Student: The target is a glyoxalase from Burkholderiales.

Target sequence: MMPTIFVLDVPEFLPLVMHAQEVSELAVTGPRLGYYRIQSQGTITLHRKALGFKPAVWHGALTGGLIGQVEHFDNDELRIGELHKS

Starting binder: SFEEELKNELENIAEVLKKIIAKMPEKDLKDLIETMLKLVKKHRKNFTAANARIWIRVFAPHGKKAEEIVKLLEEVLKEKESQ

Here is the predicted structure of the unmutated complex.
């Protein structure tokens, strides 16, 4: 399945949505049911500091929904790849 | 569809959130809870019953540390389910 992130539709998380709208590899849809959906044909990579997020906002924004293989996730970077069948 | 994907991922999100929060230092968890309190209070209209349920599942295991945010989310859940 394509890597996907669901981001709650609140102003505090908007920088993530706006960033995704400027990245050609990312497709943004919504808001629907209170969320934006951000999808990639390949890997989604996000950098907290590039988004201007403090750690609390970073973790809050990313708790809205993830589809994919979490390849890396810490205080500064998230990388999710395609979900492999087990 | 968007709606089907969101429903399915709300269940998968609980597993990811459990892993992330289990590794989180107590200071960072406190900061997350405080941030979430502010967000829910400011943007109550943007939260859904589904949002509230997931966040309650995430925060409830943390007992008294999360009591305030869980109580607020339960109020939101009741409000949204009555509409």
């Amino acid at each position: 399945m394509m890597p996907t992130i669901f981001v709650l539709d609140v102003p505090e998380f908007l920088p993530l949505v706006m960033h995704a709208q400027e990245v050609s590899e990312l497709a943004v849809t919504g808001p629907r049911l209170g969320y934006y959906r951000i999808q990639s044909q390949g890997t989604i990579t996000l950098h907290r500091k590039a988004l201007g997020f403090k750690p609390a906002v970073w973790h809050g924004a990313l708790t809205g929904g993830l589809i994919g293989q979490v390849e890396h996730f810490d205080n500064d970077e998230l990388r999710i790849g395609e979900l492999h069948k087990s | 569809s968007f709606e089907e994907e969101l429903k399915n991922e709300l269940e998968n999100i609980a597993e990811v959130l459990k892993k992330i929060i289990a590794k989180m230092p107590e200071k960072d968890l406190k900061d997350l809870i405080e941030t979430m309190l502010k967000l829910v209070k400011k943007h109550r209209k943007n939260f859904t019953a589904a949002n509230a349920r997931i966040w309650i599942r995430v925060f409830a295991p943390h007992g008294k540390k999360a009591e305030e945010i869980v109580k607020l989310l339960e109020e939101v859940l009741k409000e949204k389910e009555s509409q």

All structures and binding outcomes here are computed predictions, not laboratory measurements.

What happens with binder phenylalanine 2 to glutamate, glutamate 5 to tyrosine and leucine 6 to lysine?

Tutor: Predicted binding is about unchanged, so the starting design remains the baseline. Glu2 gives up packing against target Phe6, Tyr35 and Arg37, and Lys6 retains only target Leu33. Tyr5 replaces a salt bridge to target Arg37 with a hydrogen bond and packing. The contacts don't explain why the losses cost so little.

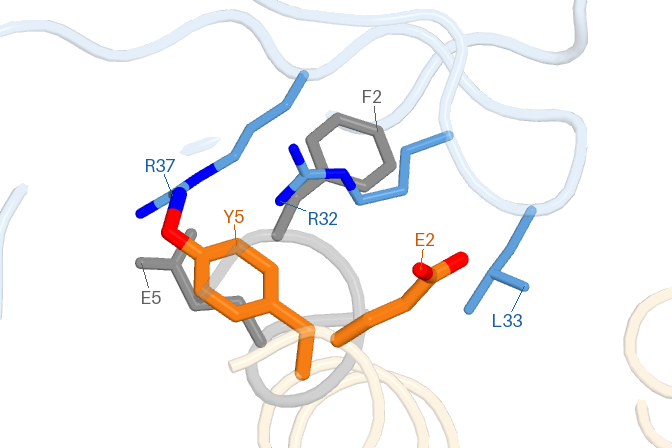
Phenylalanine 2 to glutamate and glutamate 5 to tyrosine, with old side chains gray, new ones orange, and target Arg32, Leu33 and Arg37 blue. Here and below, any dashes link polar atoms that lie close in one sampled model; the text follows the consensus of the predictions, so the two can differ.

Student: And threonine 35 to leucine, in binder helix 3?

Tutor: Predicted binding is improved, and this variant becomes the baseline. Threonine rests against target Ala56, while leucine also reaches Val57. A longer nonpolar side chain probably suits this hydrophobic patch.

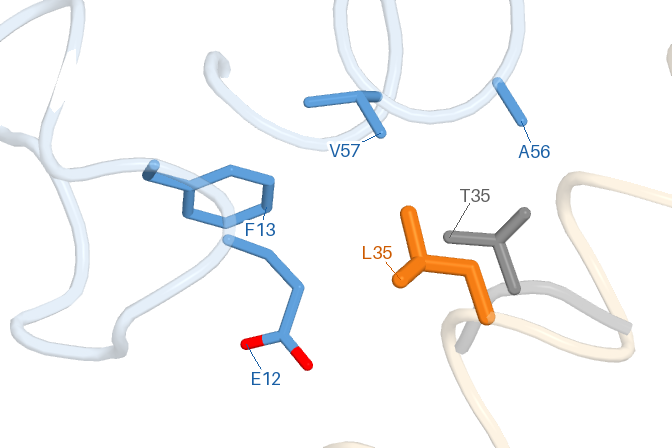
Threonine 35 to leucine, beside target Ala56 and Val57.

Student: What about phenylalanine 2 to tryptophan, isoleucine 13 to tyrosine and asparagine 51 to glutamine?

Tutor: Together they are predicted to be neutral, and the baseline stays. Trp2 extends its packing to target Thr29, Gly30 and Tyr36. Tyr13 hydrogen-bonds to the backbone of target Leu62, and Gln51 preserves the bond to target Tyr35. Extra contacts need not make a better design.

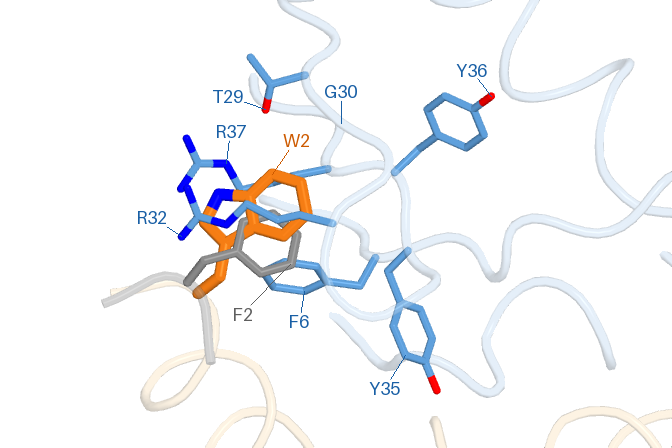
Phenylalanine 2 to tryptophan, among target Phe6, Thr29, Arg32, Tyr35 and Arg37.

Student: How about leucine 17 to isoleucine, leucine 39 to tyrosine and asparagine 51 to tyrosine?

Tutor: That variant scores far below the baseline, with no reliable placement on the target. Leu39 ordinarily sits against target Val10 and Phe13, and Asn51 bonds to target Tyr35, while Leu17 only grazes target His59. Either tyrosine might crowd the interface, but their effects can't be separated.

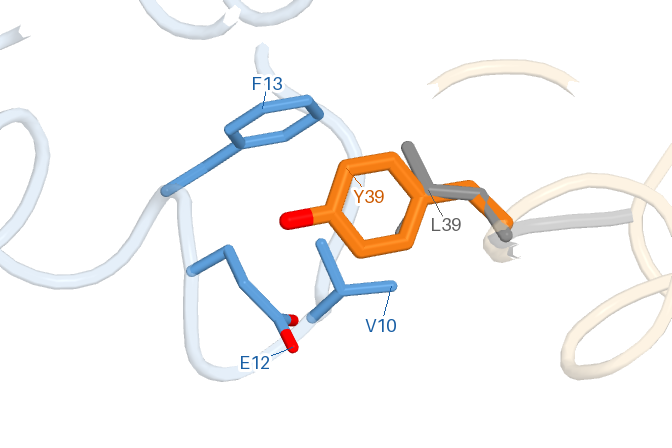
Leucine 39 to tyrosine, near target Val10, Glu12 and Phe13.

Student: What does phenylalanine 47 to glutamine do?

Tutor: It is expected to hurt. From a binder loop, Phe47 leans on target Leu8, which glutamine hardly reaches. Losing that hydrophobic contact is the likely cost, even though binder Lys42 and His43 gain polar contacts with target Glu12.

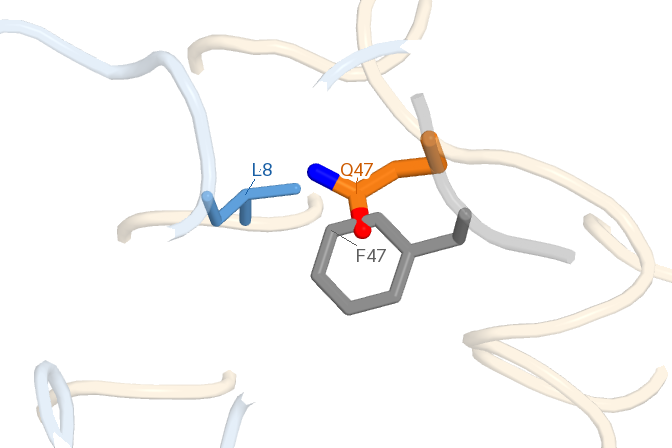
Phenylalanine 47 to glutamine, beside target Leu8.

Student: And phenylalanine 2 to glutamate by itself?

Tutor: Predicted binding is reduced. The ring's packing against target Phe6, Arg32, Tyr35 and Arg37 gives way to a salt bridge with Arg32, and the binder shifts. This substitution was tolerated earlier, with two others and on a different baseline, so the ring's value seems to depend on context.

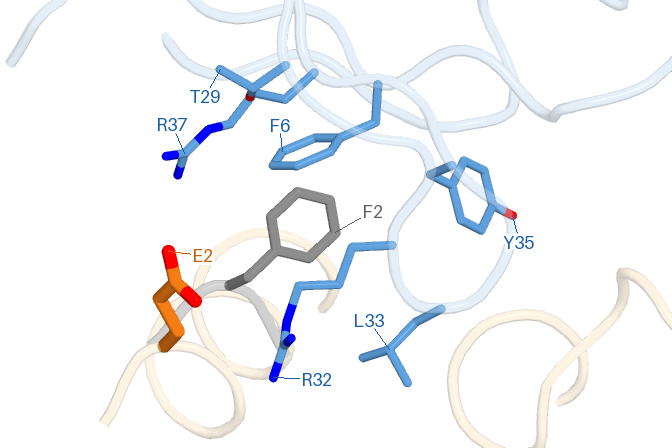
Phenylalanine 2 to glutamate, near target Phe6, Arg32, Tyr35 and Arg37.

Student: What of leucine 32 to arginine, leucine 35 to phenylalanine and lysine 38 to glutamine?

Tutor: They are predicted to be strongly deleterious, and no dependable complex emerges. In the baseline, these helix 3 leucines cover target Ala56 and Val57, while Lys38 pairs with target Glu12. Added charge, added bulk or the missing salt bridge could each contribute.

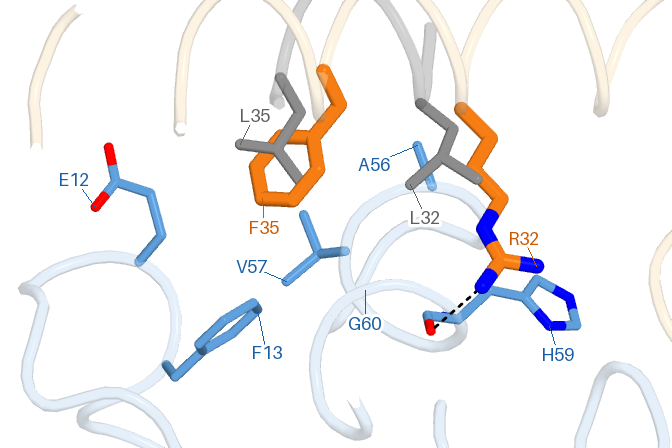
Leucine 35 to phenylalanine and leucine 32 to arginine, near target Ala56, Val57 and His59.

Student: How do glutamate 5 to arginine, leucine 17 to tyrosine and leucine 39 to aspartate fare?

Tutor: Predicted binding is greatly reduced, leaving the binder's position uncertain. Arg5 puts a like charge where Glu5 paired with target Arg37, Tyr17 adds bulk near target His59, and Asp39 brings charge to nonpolar target Val10 and Phe13. Any of these might be responsible.

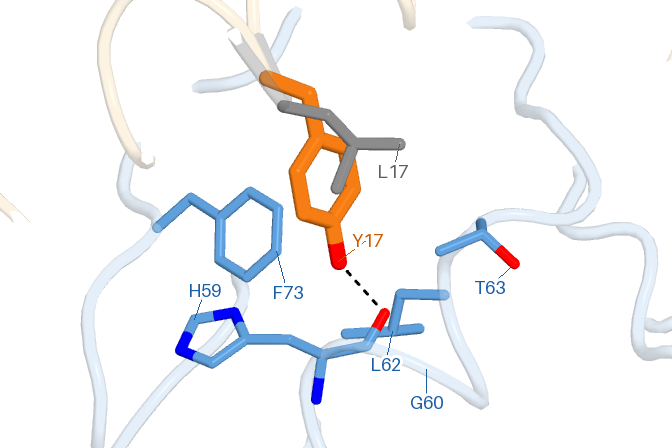
Leucine 17 to tyrosine, near target His59, Thr63 and Phe73.

Student: And leucine 35 to valine?

Tutor: This scores far below the baseline, without a trustworthy docked arrangement. Valine may be too short to span target Ala56 and Val57 as leucine does, and it favors helices less. Yet the similarly shaped threonine supports an interface, so the size of the drop is unexplained.

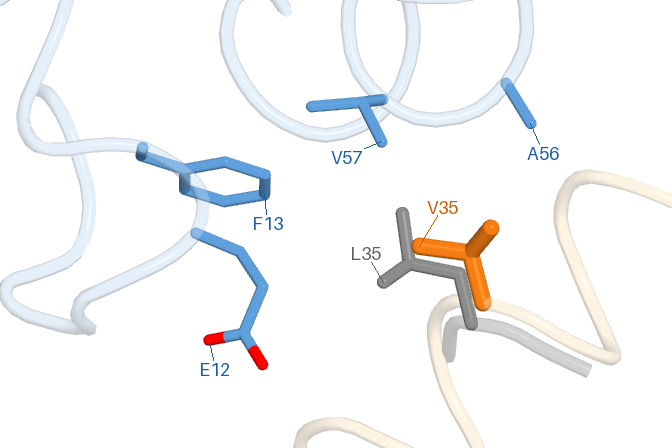
Leucine 35 to valine, beside target Phe13, Ala56 and Val57.

Student: What about asparagine 51 to tryptophan, in helix 4?

Tutor: It is predicted to be deleterious. The hydrogen bond to target Tyr35 disappears, and the large ring only brushes target Tyr35, Thr63 and Gly64. It apparently finds no snug fit in exchange.

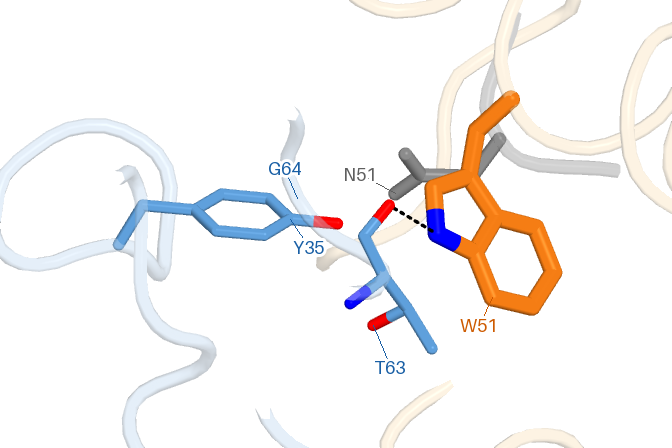
Asparagine 51 to tryptophan, near target Tyr35, Thr63 and Gly64.

Student: What comes of asparagine 12 to glutamate, asparagine 46 to serine and asparagine 51 to glutamine?

Tutor: The variant scores above the baseline and replaces it. Ser46 makes a backbone hydrogen bond to target Tyr35, where Asn46 lay against target Gly34. Gln51 still bonds to Tyr35 and adds packing with target Gly64. Binder Glu12 only skims target Gly68. No substitution can take the credit alone.

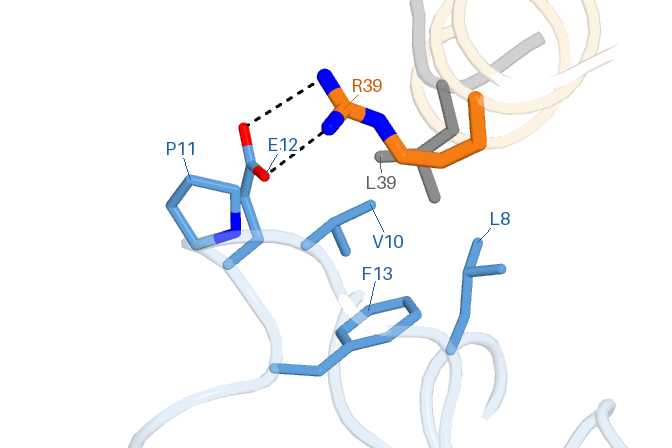
Leucine 39 to arginine, near target Leu8, Val10 and Phe13.

Student: Going back to the baseline that carries only threonine 35 to leucine, what about leucine 6 to phenylalanine, glutamate 9 to aspartate and leucine 39 to arginine?

Tutor: That variant, which precedes the one just discussed, is expected to hurt greatly and yields no reliable complex. Binder Leu6 normally meets target Phe6 and Tyr35, and Glu9 meets target Gly65. Arginine facing target Val10 and Phe13 is a plausible problem, though it isn't tested alone.

Student: And aspartate 28 to tryptophan, on that same earlier baseline?

Tutor: Predicted binding is reduced. Asp28 touches target Pro55 from helix 3, and tryptophan additionally reaches target His59 and Asn75. The contacts don't account for the decline.

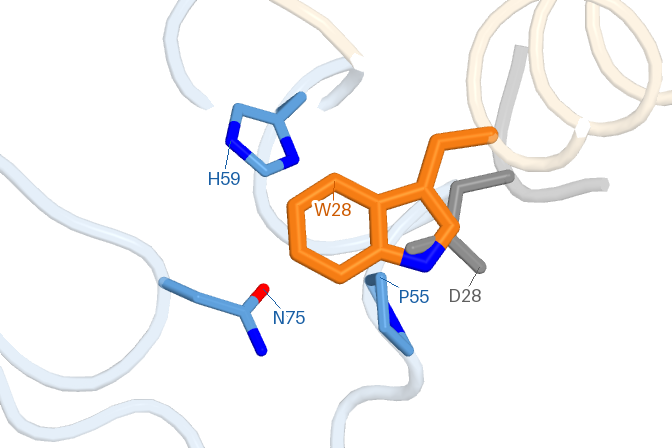
Aspartate 28 to tryptophan, beside target Pro55, His59 and Asn75.

Student: Which substitutions go forward from those three variants?

Tutor: Only binder Glu12, Ser46 and Gln51, which join Leu35 in the baseline.

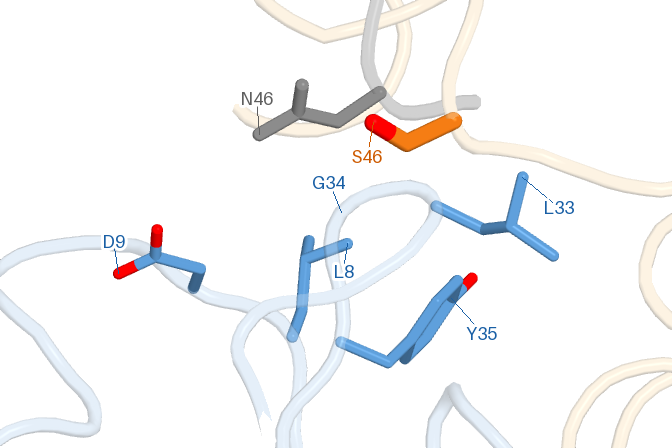
Asparagine 46 to serine, near target Leu33, Gly34 and Tyr35.

Student: From there, what about glutamate 9 to leucine, leucine 10 to proline and serine 46 to asparagine?

Tutor: Predicted binding is greatly improved, making this the baseline. In the loop after helix 1, Glu9 had no consistent partner, whereas Leu9 nestles against target Phe6 and Gly65. Pro10 meets target Ile67 instead of Leu66. The restored Asn46 keeps the backbone bond to target Tyr35 and adds one to the backbone of target Leu33. Hydrophobic packing, a stiffer loop and the added bond may all help.

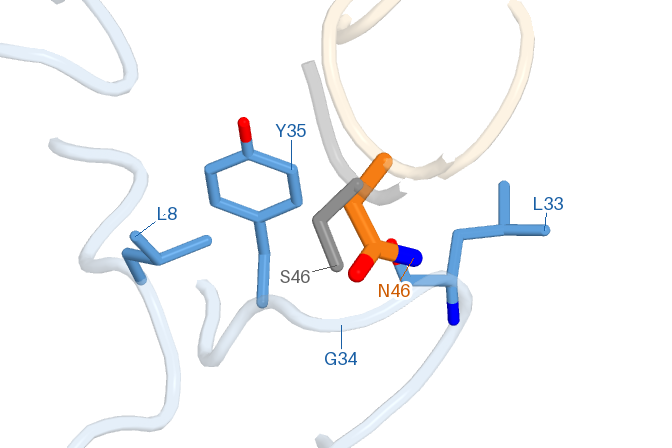
Serine 46 to asparagine, near target Leu33, Gly34 and Tyr35.

Student: And phenylalanine 2 to tyrosine, aspartate 28 to tyrosine and leucine 32 to lysine?

Tutor: This scores far below the baseline. Tyr2 gains hydrogen bonds around target Thr29 and Tyr35, and Tyr28 stays against target Pro55. Lys32 bonds to the backbone of target His59 but leaves Ala56, while binder Phe47 loses target Leu8. The new bonds may not repay the cost of burying polar groups.

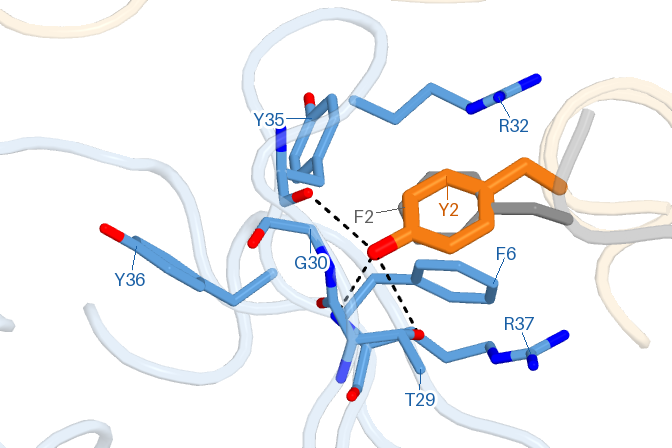
Phenylalanine 2 to tyrosine, among target Thr29, Gly30, Tyr35 and Arg37.

Student: What does glutamine 51 to methionine do?

Tutor: It is predicted to be neutral, so glutamine stays. Methionine trades hydrogen bonds with target Tyr35 and Gly64 for packing against both, suggesting that fit matters more than hydrogen bonding here.

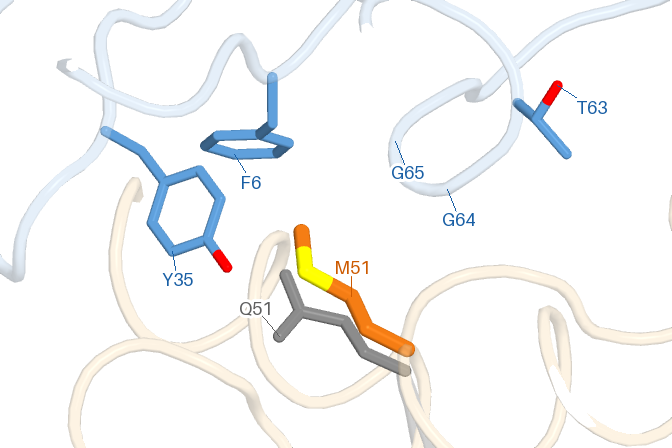
Glutamine 51 to methionine, near target Tyr35 and Gly64.

Student: Which design is best overall?

Tutor: The one carrying Leu9, Pro10, Glu12, Leu35 and Gln51. It scores far above the start, with a confidently predicted interface.

Its sequence: SFEEELKNLPEEIAEVLKKIIAKMPEKDLKDLIELMLKLVKKHRKNFTAAQARIWIRVFAPHGKKAEEIVKLLEEVLKEKESQ

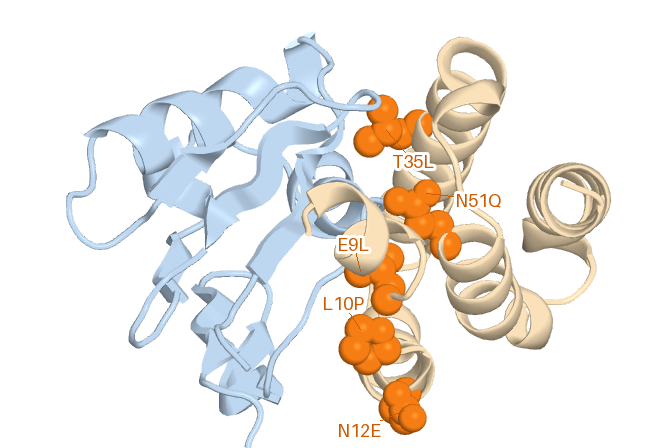
The final complex, with the target pale blue, the binder pale orange and side chains that differ from the start as orange spheres.

Student: What does this target want from a binder?

Tutor: The predictions favor well-fitted hydrophobic side chains. The clearest cases are binder Leu35 against target Phe13 and Val57, binder Phe47 against target Leu8, and an aromatic ring at binder position 2 beside target Phe6 and Tyr35. Combined substitutions also point to leucines at binder positions 9, 32 and 39, proline at 10, and asparagine at 46 for bonding to the target backbone. Position 51 accepts a flexible glutamine or methionine.

They disfavor valine at binder position 35, glutamine at 47, glutamate alone at 2, and tryptophan at 28 or 51. Charge at 32 or 39 also looks unfavorable, though that evidence comes only from combinations.